Q: How does a binder grip a surface where greasy side chains lie among negatively charged ones? It has to cover the hydrocarbon without leaving carboxylates cut off from water and short of partners. That is the problem at this site on an acyl carrier protein from Chloroflexota.

The target sequence is: MSAVEDTVKDIVVKIVHCEREILKPEATFQDMKADSLDMVQVLVALEDEFGIEIPDEDAQKFKNFGDFVSYVEARVAEKKGNA

The starting minibinder, 94 residues long, is: SEVDALIALWREFVRAYNEHDPAAIMLAGALFRNIFRFAQRRGMTGADRRALRTIEELFTQVKAARRAGDEREIRRLLREIITTAGQYLERVHN

A: The target presents Leu37, Val40, Leu43 and Val44 along a helix, with polar Gln41 among them and acidic Asp35, Asp38, Glu47, Asp48, Glu53 and Asp56 around them. The binder faces this surface with its second and third helices. All structures and binding effects described here are computed predictions rather than measurements. Each trial makes one mutation in the baseline, meaning the best design so far, and is judged against it.

Q: What happens with R33E, in the binder's second helix?

A: It is predicted to be severely damaging. The binder's Arg33 forms salt bridges with the target's Glu47 and Asp56, hydrogen bonds to the backbone of Ile54, and rests against Val40 and Leu43. With glutamate, the binder has no reliably predicted placement. The likely cause is that a negative charge now faces acidic partners, on a side chain that cannot donate the hydrogen bond. Arg33 stays.

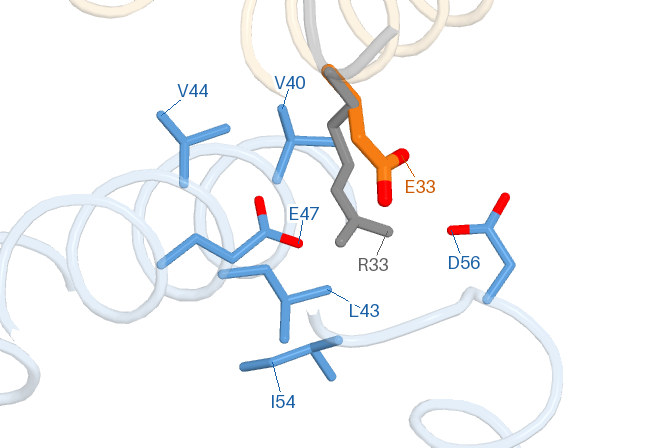
R33E laid onto the baseline's pose, with the old side chain in gray, the new one in orange, and target residues including Glu47, Ile54 and Asp56 in blue. The close-ups each come from a single predicted structure, whose polar contacts are dashed; only those that persist from model to model count as bonds in the text.

Q: And R37M, one turn along that helix?

A: This mutation is expected to hurt. The binder's Arg37 lies against the target's Glu47 and pairs with Asp56, whereas methionine only grazes Glu47. The binder's Arg33 also loses its contact with the target's Val40. Methionine is long and flexible but uncharged, so the missing salt bridge is a plausible explanation. The baseline is unchanged.

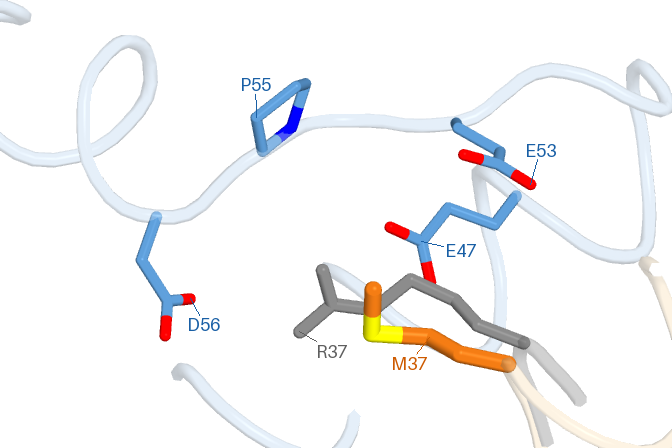
R37M beside the target's Glu47, Glu53, Pro55 and Asp56.

Q: In the third helix, what does E56L do?

A: The prediction is that it hurts badly, so it is set aside. The binder's Glu56 hydrogen bonds to the target's Gln41 through both its backbone and its side chain. The leucine variant yields no dependable model of the complex. A hydrocarbon side chain cannot satisfy a glutamine amide, which suggests that this position needs a polar group.

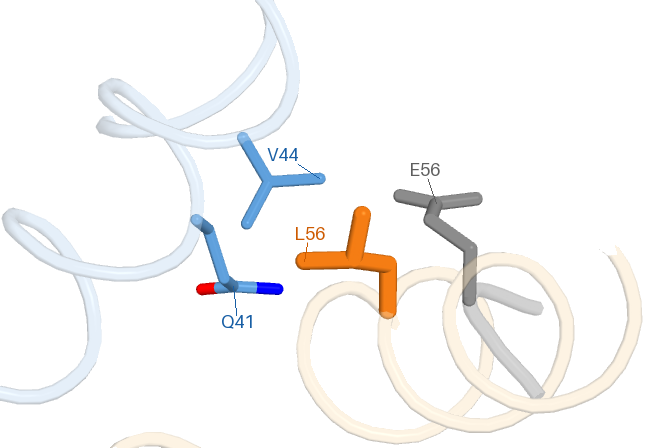
E56L with the target's Gln41 and Val44.

Q: Back in the second helix, how does R37E fare?

A: It is predicted to be highly damaging. Where the binder's Arg37 meets the target's Glu47 and Asp56, glutamate would put an acid among acids. Repulsion is a reasonable inference, although the variant's position on the target is too uncertain for new contacts to be described. Arginine is retained.

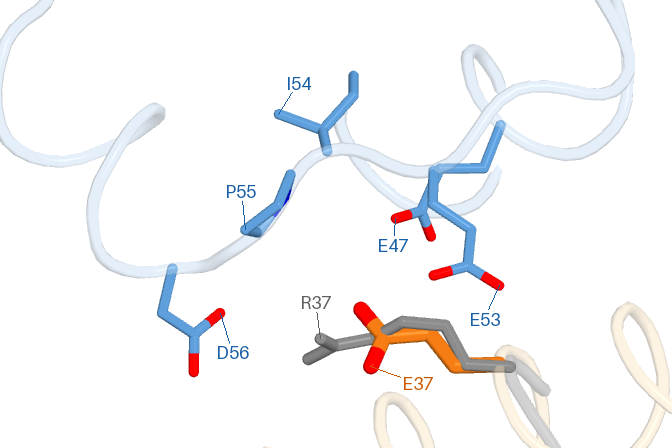
R37E laid onto the baseline's pose, near the target's Glu47, Glu53 and Asp56.

Q: What about R37S?

A: Serine is also expected to hurt greatly. It just brushes the target's Glu47 and Glu53, and the salt bridge to Asp56 is gone. Farther away, the binder's Glu56 loses its side-chain hydrogen bond to the target's Gln41. Together, these replacements suggest that both charge and reach matter: methionine keeps some reach and suffers less, serine has neither, and glutamate reverses the charge. The baseline stands.

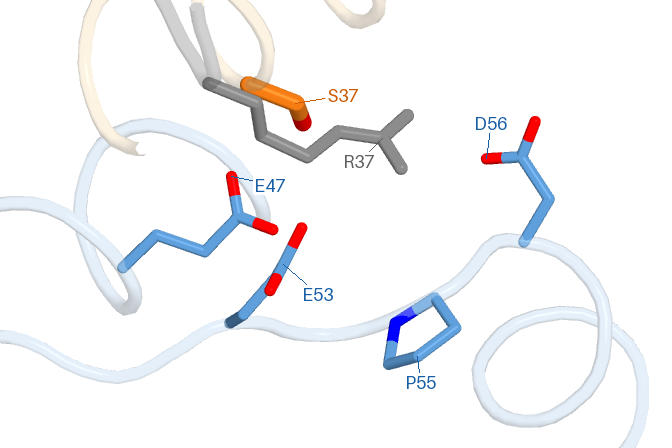
R37S with the target's Glu47, Glu53, Pro55 and Asp56.

Q: How does F36Q, next door, compare with the baseline?

A: It is predicted to be damaging and is not kept. The binder's Phe36 spreads across the target's Val44, Glu47 and Asp48, while glutamine holds only Val44. Even acidic residues have carbon atoms for a ring to lean on, and a narrow, polar side chain probably covers that surface less well.

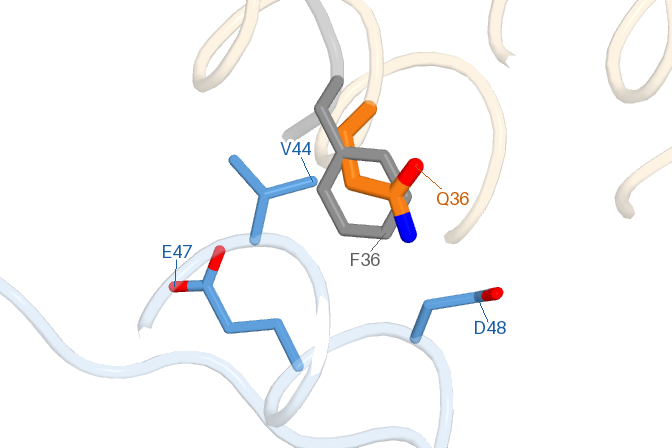
F36Q facing the target's Val44, Glu47 and Asp48.

Q: What is the result of F59N, in the third helix?

A: Expect it to hurt severely. The binder's Phe59 sits against the target's Leu37, and with asparagine no trustworthy bound arrangement emerges. Exchanging a large hydrophobic ring for a small amide presumably removes the cover that shields this leucine from water. Phe59 remains.

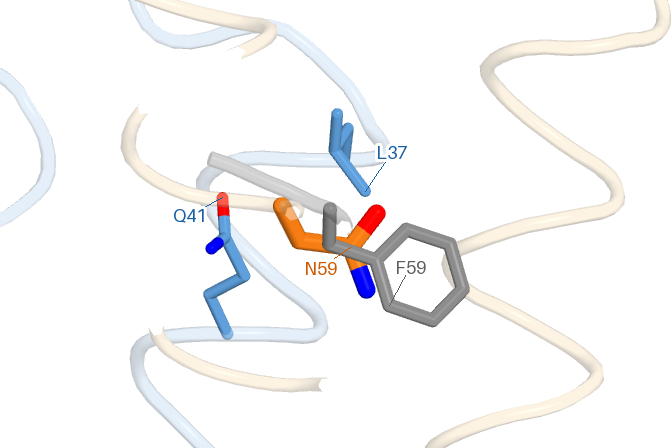
F59N near the target's Leu37 and Gln41.

Q: And F32Y, in the second helix?

A: This mutation is predicted to be advantageous, and it enters the baseline. The binder's Phe32 contacts the target's Val40 and Val44, while tyrosine, the same ring with a hydroxyl added, contacts only Val44. The binder's Arg33 shifts from the target's Val40 to Val44, and the hydrogen bonds from the binder's Glu56 backbone and Thr60 to the target's Gln41 drop out. These changes do not explain the improvement.

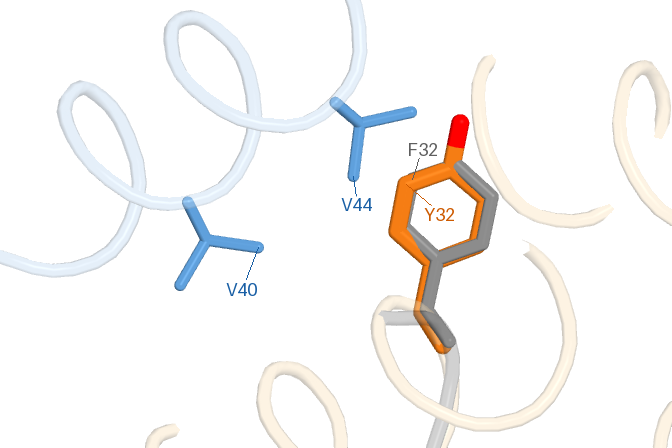
F32Y beside the target's Val40 and Val44.

Q: With Tyr32 in the binder, what does R33E do?

A: It is again predicted to be severely damaging. In this baseline, the binder's Arg33 leans on the target's Leu43 and Val44 while still engaging Glu47, Asp56 and the Ile54 backbone. The glutamate variant cannot be placed with confidence. The neighbouring tyrosine apparently does not make up for the reversed charge, and arginine stays.

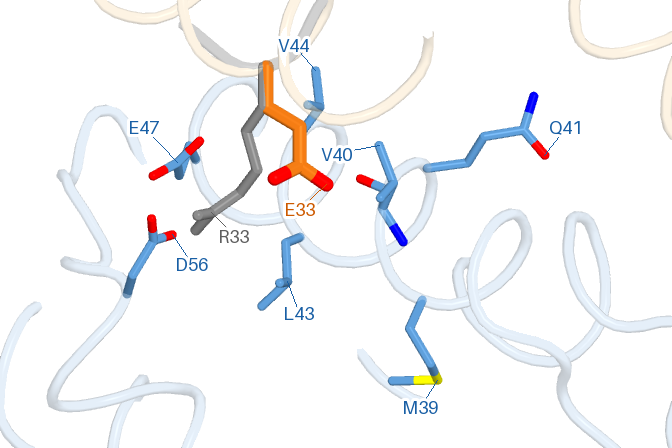
R33E laid onto the baseline's pose, among target residues including Leu43, Val44, Glu47 and Asp56.

Q: What about R66K, toward the end of the third helix?

A: It is predicted to be tolerated, with essentially no change. The binder's Arg66 forms a salt bridge with Asp35 in a target loop, and lysine forms the same bridge. A positive charge seems sufficient here, whichever group carries it. With no clear gain, the baseline keeps Arg66.

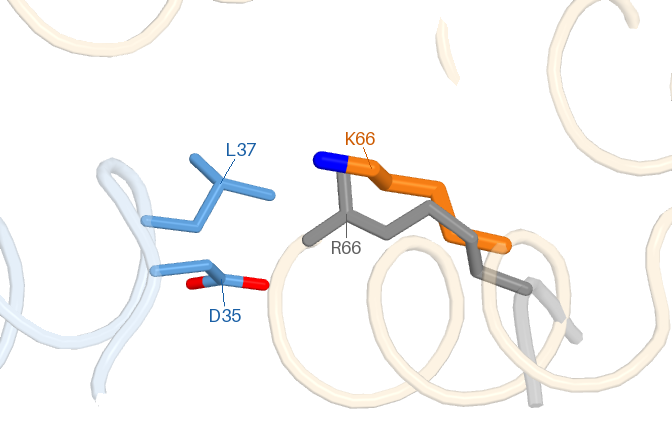
R66K with the target's Asp35 and Leu37.

Q: How does F36Y turn out?

A: It is expected to hurt a great deal. Of the contacts that the binder's Phe36 makes with the target's Val44, Glu47 and Asp48, tyrosine preserves only Val44. The binder's Gln40 also loses its hydrogen bond to the backbone of the target's Glu47. Perhaps the hydroxyl cannot be accommodated without displacing the ring. The same substitution can thus have opposite effects one helical turn apart, and this one is left behind.

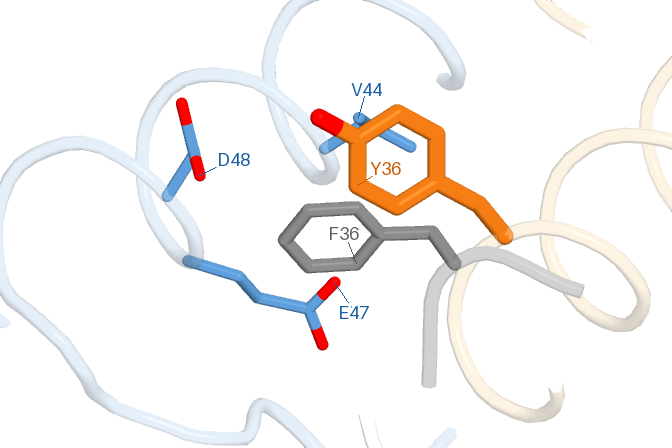
F36Y facing the target's Val44, Glu47 and Asp48.

Q: What comes of M26D, early in the second helix?

A: Aspartate is expected to help, and it joins Tyr32 in the baseline. The binder's Met26 has no consistent contact with the target, and Asp26 only skims the target's Ser36. Elsewhere, the binder's Arg33 regains the target's Val40, and the binder's Glu56 backbone and Thr60 recover their hydrogen bonds to the target's Gln41. The benefit may be indirect, through how the helices settle, since so faint a local contact explains little.

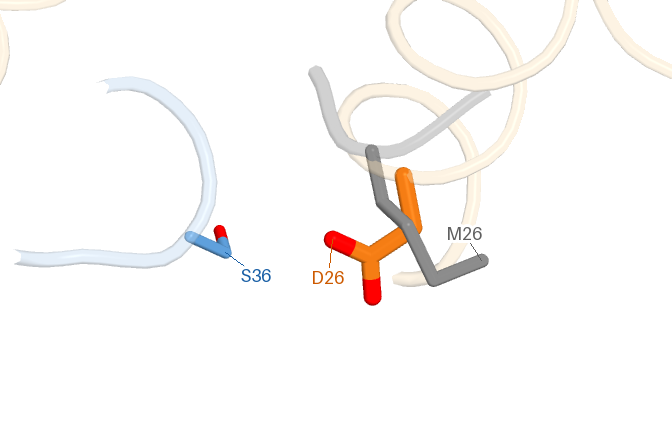
M26D near the target's Ser36.

Q: And E56N?

A: It is predicted to be advantageous and is carried forward. Like glutamate, the binder's Asn56 hydrogen bonds to the target's Gln41 through both backbone and side chain, and the binder's Phe59 now rests against that glutamine as well. A shorter, neutral amide may allow a snugger fit while removing a negative charge that faces an acidic protein. Unlike leucine, it does so without giving up hydrogen bonding.

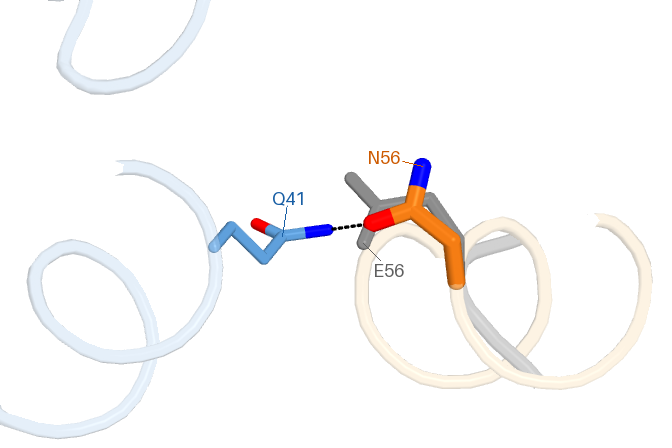
E56N beside the target's Gln41.

Q: What does F36D do to this baseline?

A: The prediction is that it is damaging, so Phe36 stays. The binder's Asp36 still touches the target's Val44, but it replaces the ring's packing against Glu47 and Asp48 with a nearby like charge. The target's Asp48 loses its salt bridge with the binder's Arg49, though it gains a hydrogen bond from the binder's Gln40. Repulsion probably contributes, but what glutamine, tyrosine and aspartate share is the loss of packing against those acidic residues.

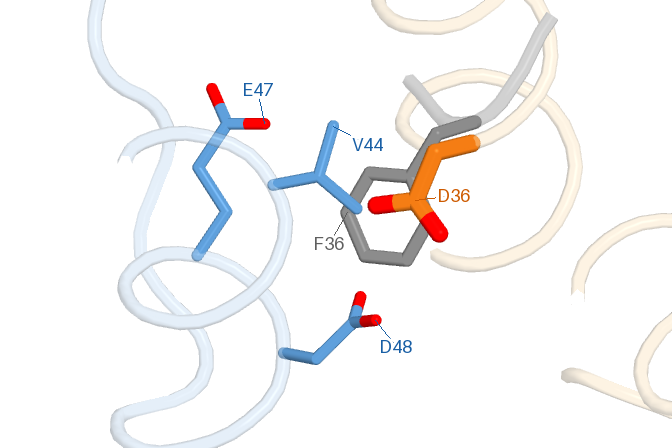
F36D with the target's Val44, Glu47 and Asp48.

Q: How about G29W, in the second helix?

A: Tryptophan is expected to hurt badly. The binder's Gly29 makes only glancing contact with the target's Val40, and the variant has no reliable predicted fit. A light contact need not mean spare room: glycine may be what lets the helices approach closely, and a bulky indole could wedge them apart. Glycine is kept.

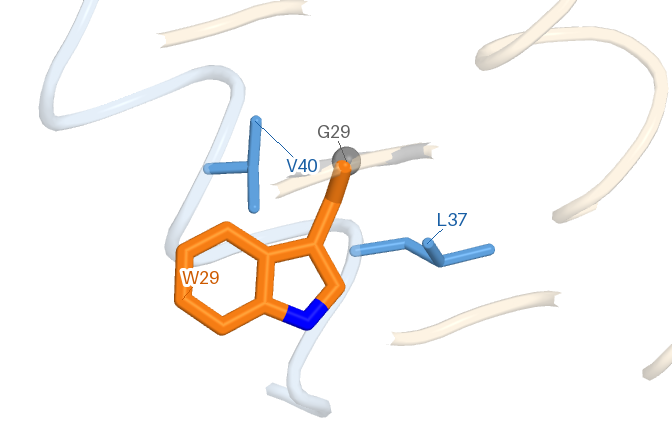
G29W near the target's Leu37 and Val40.

Q: Now that the binder also carries Asp26 and Asn56, what happens with R33E?

A: It is still predicted to be highly damaging, and the baseline holds. This time the model does show the binder's Glu33, close to the like charge of the target's Asp56. Arginine's salt bridges, its hydrogen bond to the target's Ile54 backbone and its packing against Val40 and Leu43 all disappear. The binder's Phe59 also loses touch with the target's Gln41. This supports the earlier inference of lost partners compounded by repulsion.

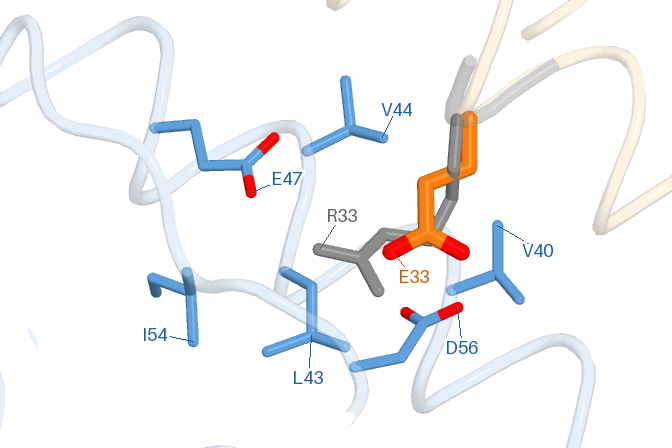
R33E among target residues including Val40, Leu43, Glu47, Ile54 and Asp56.

Q: What is the effect of N56M?

A: It is expected to hurt, so asparagine stays. The binder's Met56 keeps the backbone hydrogen bond to the target's Gln41, but its side chain merely lies against the glutamine where Asn56 hydrogen bonds to it. Along with the leucine result, this suggests that hydrophobic contact is a poor substitute for a polar partner here.

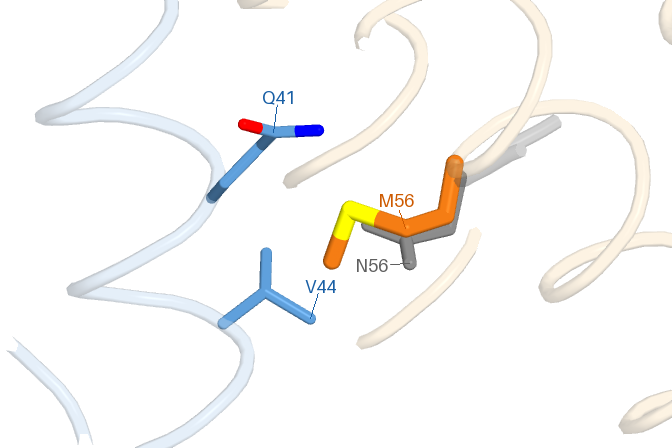
N56M with the target's Gln41 and Val44.

Q: Which design ranks best overall?

A: The one carrying M26D, F32Y and E56N. It is predicted to be far better than the start, and its interface is modelled with confidence.

Its sequence is: SEVDALIALWREFVRAYNEHDPAAIDLAGALYRNIFRFAQRRGMTGADRRALRTINELFTQVKAARRAGDEREIRRLLREIITTAGQYLERVHN

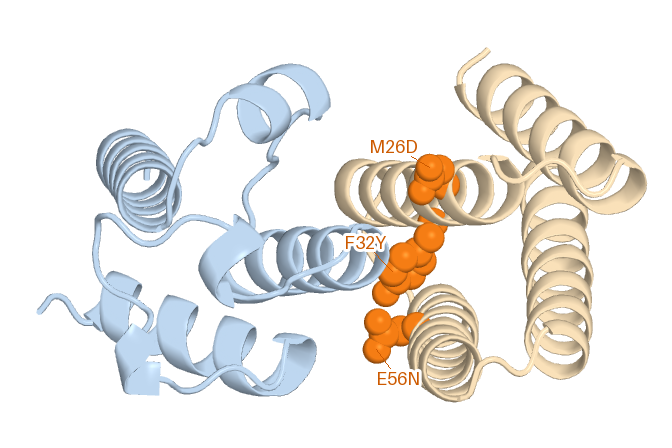
The whole final complex, with the target in pale blue, the binder in pale orange, and the side chains changed by M26D, F32Y and E56N as orange spheres.

Q: So what does this target want from a binder?

A: The predictions favor a hydrophobic centre bordered by positive charge. In the centre, the binder's Tyr32 and Phe36 cover the target's Val40 and Val44 region, while the binder's Ile25, Phe59 and Val62 gather around the target's Leu37. Tyrosine is preferred at binder position 32, but phenylalanine at 36 and 59.

Around them, the predictions favor arginine at binder positions 33 and 37, reaching toward the target's acidic residues, and accept arginine or lysine at 66. The binder's Arg41, Arg49 and Lys63 add modelled salt bridges, though no trial tests them. The target's Gln41 is best served by a hydrogen-bonding side chain at binder position 56, with asparagine leading those tried. Aspartate is favored over methionine at the binder's peripheral position 26, so acids are not unwelcome everywhere.

In the binder, the predictions argue against acids at 33, 36 and 37, uncharged replacements at 37, added polarity at 36 or 59, hydrophobic side chains at 56, and the bulk of tryptophan at 29.